# Fitting a nanobody to a Chlorobiaceae ferredoxin-type protein

The surface this nanobody covers is a patchwork of short helices, loops and a little strand, with charged side chains scattered among hydrophobic ones. It belongs to a 4Fe-4S ferredoxin-type domain-containing protein from Chlorobiaceae.

Target sequence: MPREEIPWFPVIKPELCNGCGDCKVLCKPGVFELGEPDPTGIHRPKLIVAHPMNCLVLCDRCVPICTSGAIVLPKKEDFEKYVEYLD

Starting nanobody: EVQLVESGGGLVQPGGSLRLSCAASGFTFDNDIMSWVRQAPGKGLEWVATIGRILYASDYVDSVKGRFTISRDNAKKSLYLQMNSLRAEDTAVYYCAKESGSDTHDFSRGQGTLVTVSS

Every structure here is a computed model of the two proteins together, and every outcome is a prediction drawn from those models, with nothing measured. Residues are numbered sequentially along each chain, not by an antibody scheme.

Of the nanobody's three binding loops, CDR2 lies along target D22, V25 and I65, CDR1 meets target N18, C20 and R44, and CDR3 reaches target E15, H43 and R44. Each step makes replacements in the best design so far and is compared with it. Only improvements are carried forward.

## Step 1: S35F/Y56G/D59L/S102I

Binder S35 grazes target R44, and Y56 makes a backbone hydrogen bond to target D22. Binder D59 forms a salt bridge with target K24 and touches L34, while S102 meets target E15 and L16.

The four replacements are expected to make little difference. F35 rests against target R44 and L59 against target G21 and L34, but the salt bridge disappears, and G56 and I102 contribute little. Gains and losses may cancel.

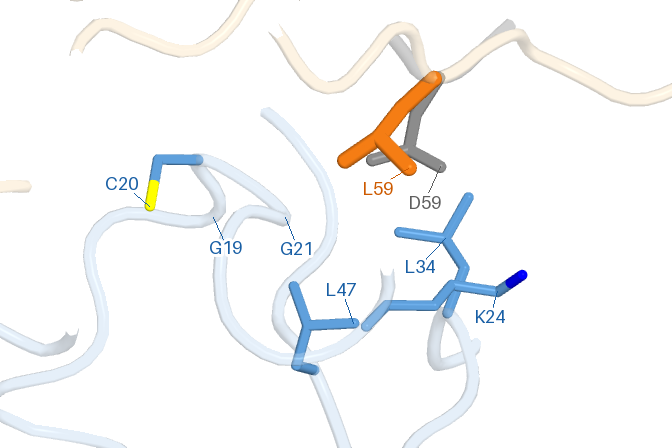
D59L near target G21, K24 and L34, with the old side chain in gray, the new one in orange and target residues in blue. Here and below, any dashes link polar atoms that lie close in one sampled model; the text follows the consensus of the predictions, so the two can differ.

## Step 2: A57W

In CDR2, A57 sits against target G21, D22 and V25, with its backbone bonded to D22. Tryptophan is expected to hurt badly. The model finds no reliable placement for this variant, probably because a double ring cannot fit where a methyl group sits.

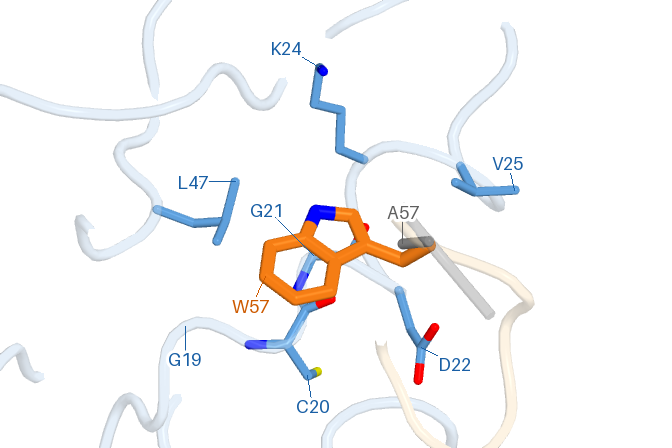
A57W laid onto the earlier design's pose, beside target G21, D22 and V25.

## Step 3: I33M/T50V/G52S/D59Y

Binder I33 and T50 both touch target R44, G52 skims target C20 and D22, and D59 pairs with target K24. Predicted binding stays about level.

M33 and V50 preserve their predecessors' packing. S52 adds a hydrogen bond to target D22, while Y59 exchanges the salt bridge for bonds to target G19 and R44. Binder I54 loses its backbone bond to target D22, so this looks like an even trade.

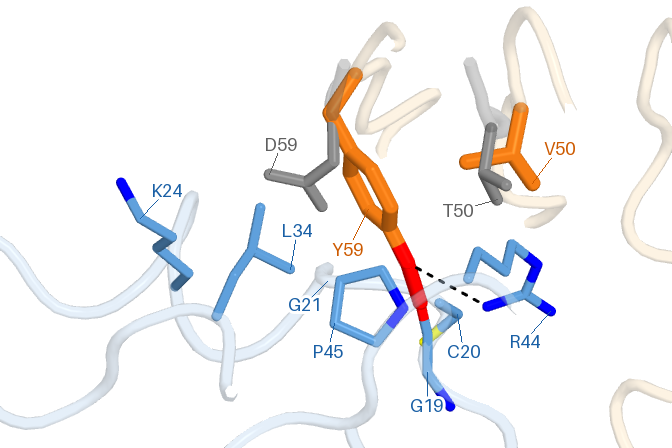
D59Y and T50V among target G19, K24, L34 and R44.

## Step 4: G101Y

G101, in CDR3, only brushes target N18. A tyrosine here is expected to neither help nor hurt. The ring makes the same faint contact, apparently finding nothing to settle into, and neighboring S102 stops touching target L16.

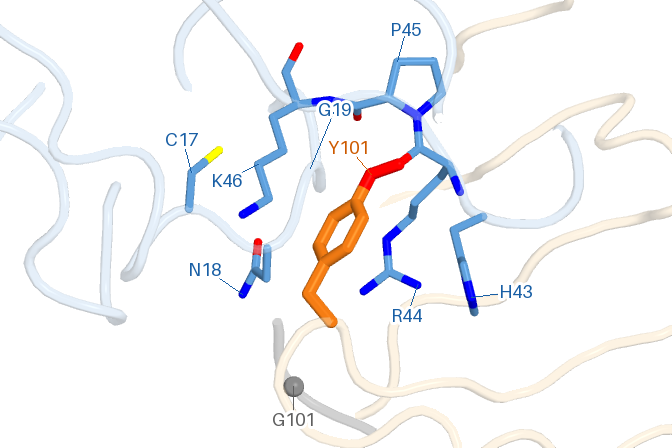
G101Y near target N18 and R44, with the old binder laid onto the new pose.

## Step 5: G52R

Binder G52 has no side chain to offer nearby target C20 and D22. With arginine, the prediction hardly moves.

R52 hydrogen-bonds to the backbone of target G19 and C20, but other contacts slip away, including binder T50 with target R44 and binder R53 with target T67. Accommodating the long side chain may cost as much as it earns.

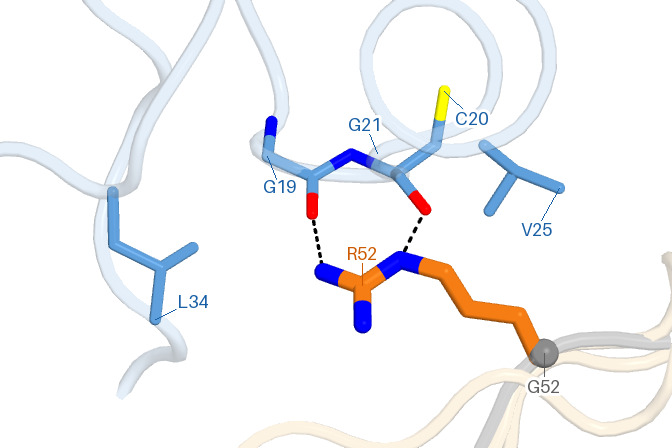
G52R beside target G19, C20 and G21, with the old binder laid onto the new pose.

## Step 6: T50R

T50, at the start of CDR2, leans on target R44. Arginine is expected to help a great deal, and this variant becomes the best design so far.

R50 still touches target R44 and also reaches the backbone of G19 and C20 with hydrogen bonds. Backbone carbonyls are good partners for arginine, and here they are reached without sacrificing other contacts. That probably outweighs bringing two positive charges together.

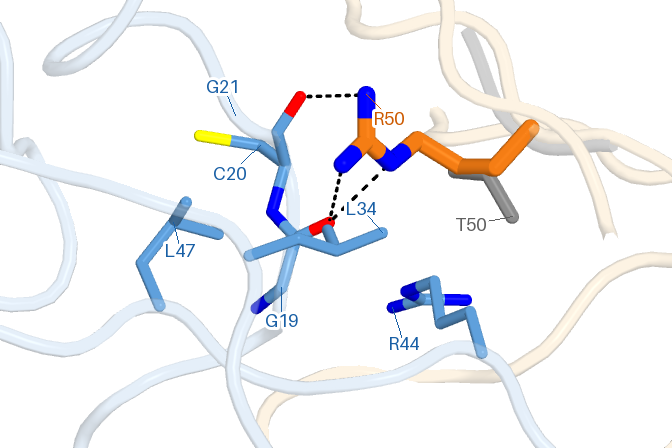
T50R with target G19, C20 and R44.

## Step 7: G52S

With R50 in place, binder G52 still makes only glancing contact with target C20 and D22. Serine is expected to help, and it joins R50 in the best design so far.

S52 nestles against target C20 and hydrogen-bonds to D22. A small hydroxyl suits a nearby carboxylate, seemingly well enough to offset binder I54 losing its hold on target D22 and I65.

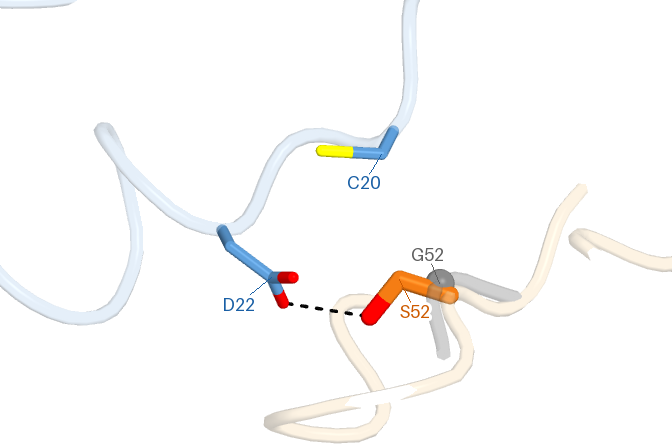
G52S next to target C20 and D22.

## Step 8: S52V

Valine now takes the place of the serine that touches target C20 and bonds to D22. This is expected to hurt severely, and no dependable complex emerges.

Valine's side chain cannot hydrogen-bond, and it branches right beside the backbone. Since glycine and flexible arginine are both tolerated earlier, albeit alongside T50, that branching is a likelier problem than size alone.

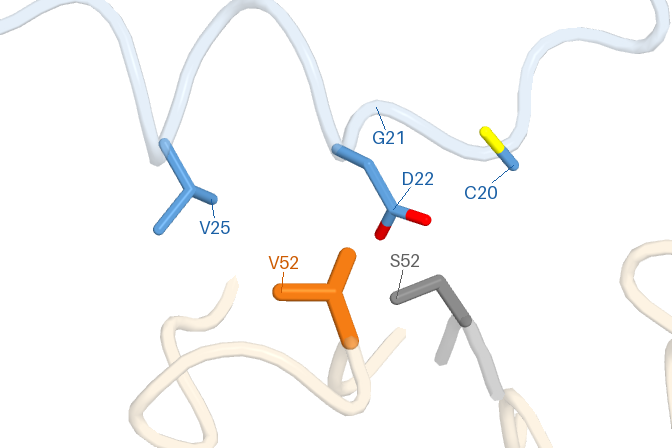
S52V near target C20, G21, D22 and V25.

## Step 9: F107K

In the best design so far, F107 of CDR3 lies against target I42. Lysine is expected to hurt a lot.

K107 finds no lasting partner, and binder E99 and G101 lose hydrogen bonds to the target's H43–R44 stretch. The aromatic ring may both cover a hydrophobic spot and hold CDR3 in position.

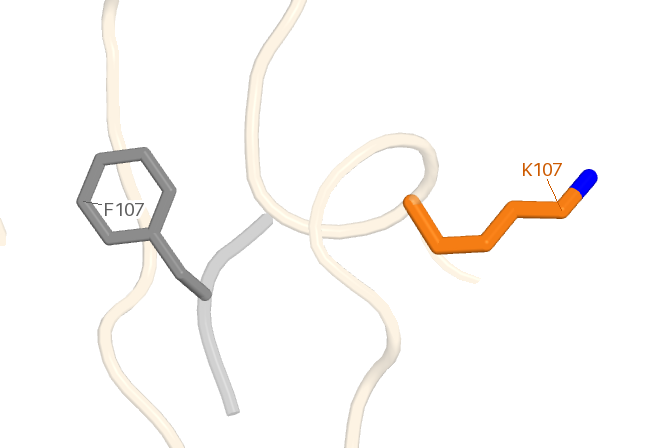
F107K with the old binder laid onto the new pose and no target residue close enough to be drawn.

## Step 10: R53F/I54E/D59P/G101R

Binder R53 and I54 lightly touch target T67, D59 pairs with target K24, and G101 makes a backbone bond to target R44. Together the replacements are expected to hurt greatly.

With no trustworthy pose, the cause stays open. Proline may distort the binder's backbone, or E54 may be repelled by target D22, but neither is tested alone.

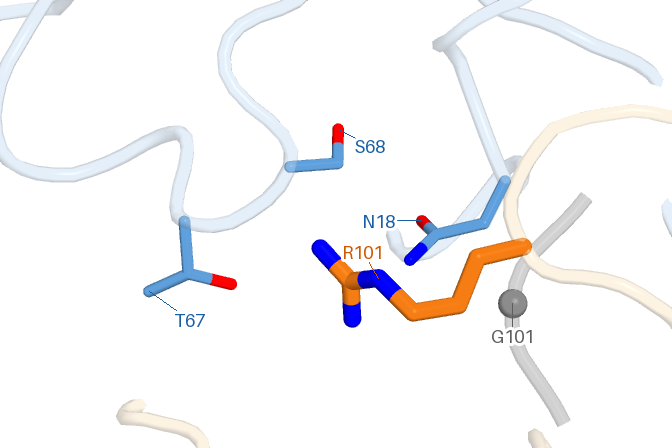
G101R near target N18, T67 and S68.

## Step 11: T104S

T104, in CDR3, rests on target H43. Trimming it to serine leaves expected binding much the same. That contact fades, as does the bond from binder G101 to target R44, which suggests that neither carries much weight.

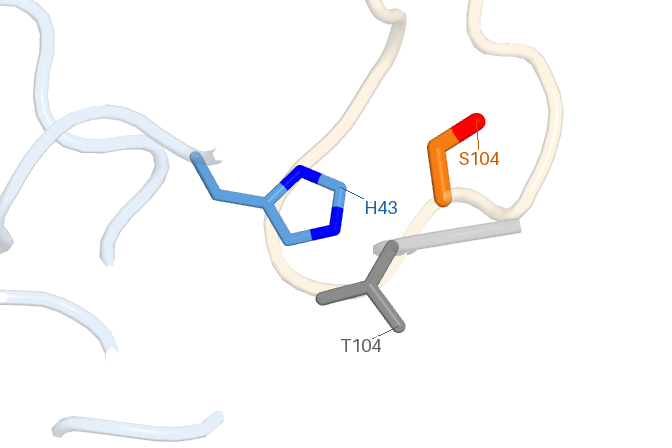
T104S beside target H43.

## Step 12: S102Q

Binder S102 bonds to the backbone of target E15 and touches L16 and C17. No real change is expected from glutamine. Q102 keeps only the contact with target L16, so the serine's hydrogen bond appears dispensable.

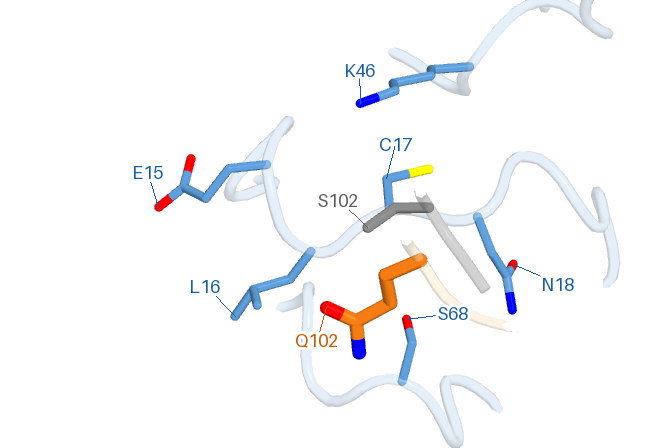
S102Q with target E15, L16 and C17.

## Step 13: L55R/A57L/D59Y/E99L

Binder L55 covers target V25, L26 and I65, and A57 fits against target G21 and V25. Binder D59 and E99 form salt bridges with target K24 and R44, respectively.

This set is expected to hurt heavily, and the nanobody cannot be placed with confidence. It puts charge on a hydrophobic patch, enlarges a snug residue and removes two acids. Any of these could be responsible.

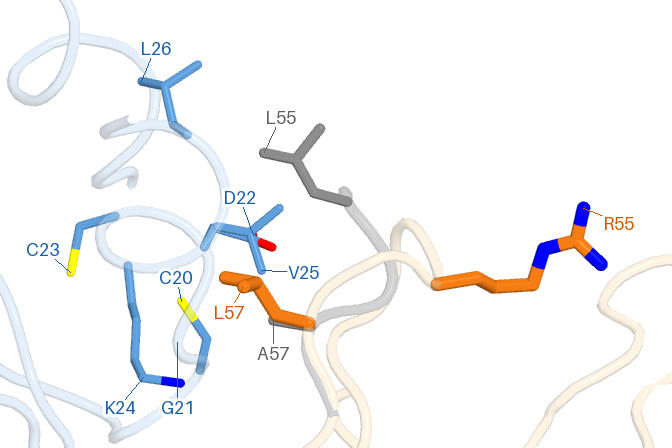
A57L and L55R laid onto the earlier design's pose, near target G21, D22, V25 and L26.

## Step 14: D32N/I33D/R50T/D103N

Binder D32 and D103 have no stable partners, while I33 touches target N18, C20 and R44. Binder R50 bonds to the target backbone but sits close to the like charge of target R44. The combination is expected to help, and it becomes the best design so far, with S52 retained.

D33 forms a salt bridge with target R44, T50 packs against that same arginine, and N103 bonds to the backbone of target E15. N32 remains unengaged. Giving the target's arginine a negative neighbor in place of a positive one plausibly repays the lost R50 bonds, though this step cannot divide the credit.

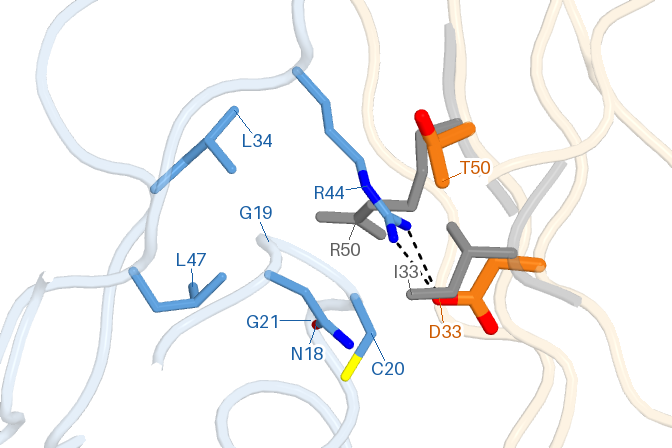
R50T and I33D around target N18, G19, C20 and R44.

## Step 15: L55Y

L55, in CDR2, spans target D22, V25, L26 and I65. Tyrosine is expected to hurt. Y55 still touches target D22 and I65 but gives up V25, L26 and the backbone bond to D22. A flat ring with a polar tip seems to match this aliphatic patch less well than leucine.

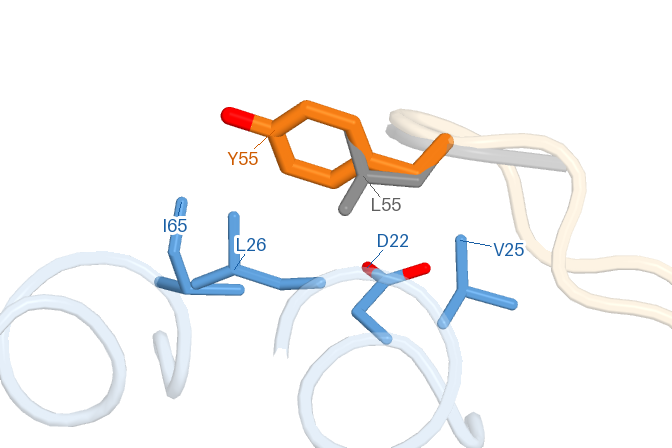
L55Y with target D22, V25, L26 and I65.

## Step 16: N103S

Binder N103 hydrogen-bonds to the backbone of target E15. Serine is expected to do about equally well. It keeps the bond and adds a contact with target L16, so either small polar side chain seems adequate. N103 stays.

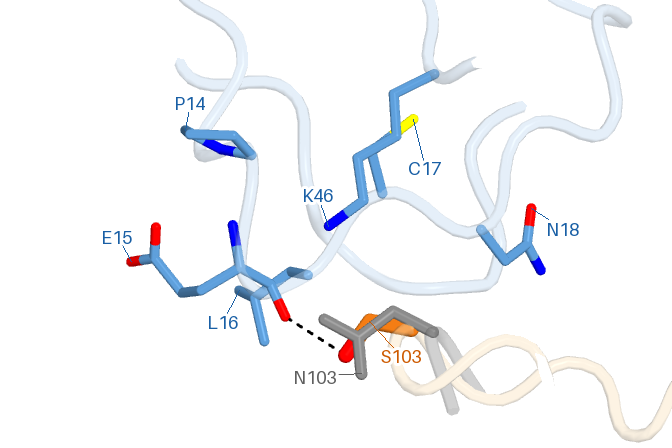
N103S near target E15 and L16.

## Step 17: D33T

In CDR1, D33 holds target R44 through a salt bridge. Replacing it with threonine is expected to hurt sharply.

T33 touches target C20 and R44 but has no charge to pair with the arginine, and contacts gained elsewhere do not compensate. This single replacement is the clearest sign that the negative charge matters in this design.

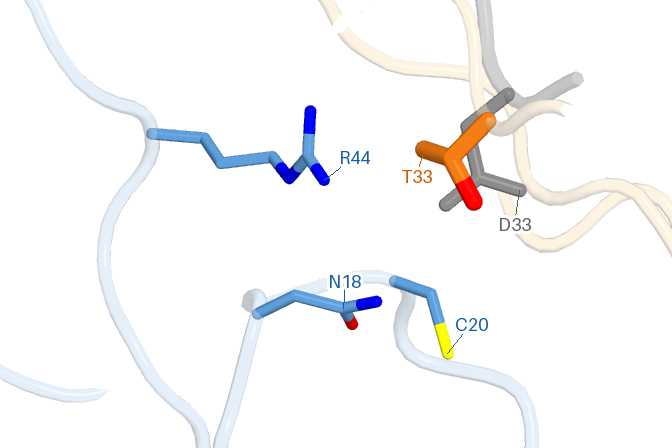
D33T beside target N18, C20 and R44.

## Step 18: S52G/R53T/S100T/N103S

Binder S52, R53 and N103 hydrogen-bond to target D22, T67 and E15, respectively, and binder S100 just reaches target R44. The group is expected to hurt substantially, leaving no convincing pose.

N103S is neutral alone, so suspicion falls on the other three. Losing S52 fits the result of step 7, but R53T and S100T may contribute too.

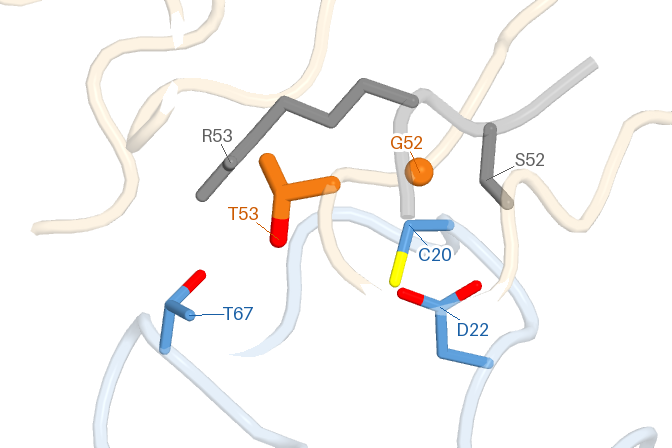
S52G and R53T near target C20, D22 and T67.

## Step 19: L55R/E99D/N103Y/F107H

Binder L55 covers the hydrophobic patch around target V25, and E99 pairs with target R44. Binder N103 bonds to target E15, and F107 lies on target I42 and H43. These replacements are expected to hurt by a wide margin.

D99 keeps the salt bridge, and Y103 finds new partners in target D38, H43, R44 and K46. However, R55 leaves target V25 and L26, H107 disengages, and binder L45 loses target I42. The missing hydrophobic packing is the likely cause, in line with steps 9 and 15.

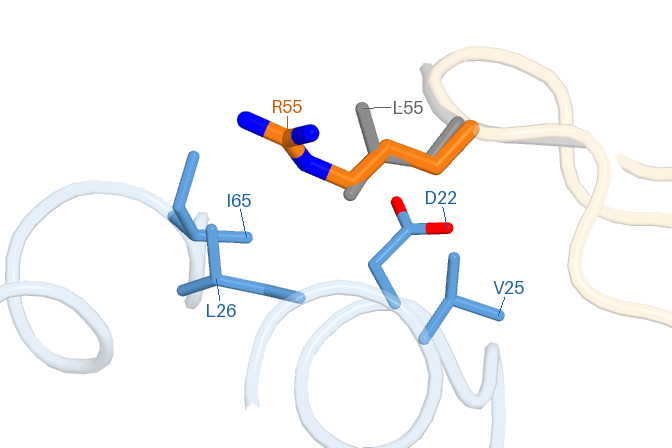
L55R with target D22, V25, L26 and I65.

## The resulting design: D32N/I33D/G52S/D103N

The best design overall comes from step 14 and is predicted to bind far better than the start. It differs at four positions, since position 50 ends as the original threonine.

Final sequence: EVQLVESGGGLVQPGGSLRLSCAASGFTFDNNDMSWVRQAPGKGLEWVATISRILYASDYVDSVKGRFTISRDNAKKSLYLQMNSLRAEDTAVYYCAKESGSNTHDFSRGQGTLVTVSS

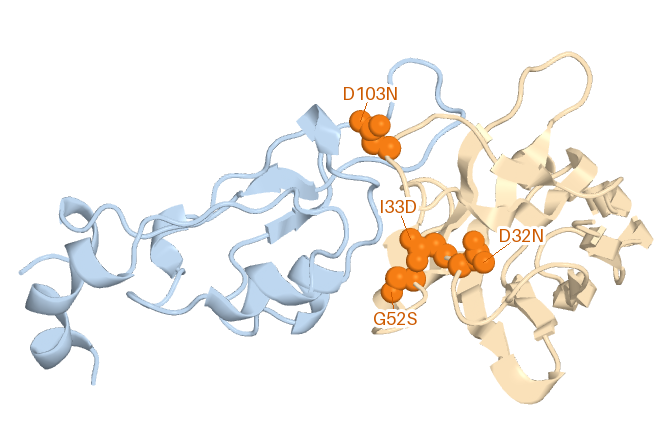
The whole final complex, with the target in pale blue, the binder in pale orange and the side chains that differ from the start as orange spheres.

## What this target wants from a binder

The predictions favor negative charge around target R44, supplied by binder D33 and E99, with the direct evidence coming from D33. Arginine at binder position 50 is an alternative when position 33 is isoleucine, but the design combining D33 with T50 ranks higher.

Along CDR2, they favor a close fit: serine at 52 to bond with target D22, leucine at 55 to cover target V25, L26 and I65, and a small alanine at 57. Binder F107 provides hydrophobic cover for target I42 and H43. Framework W47 lies along the same target loop, though it is never varied.

Binder positions 101 to 104 look more forgiving, as each accepts the single replacement tried there. The models argue against valine at 52, tyrosine or probably arginine at 55, bulk at 57, lysine at 107, and trading the acid at 33 for neutral threonine.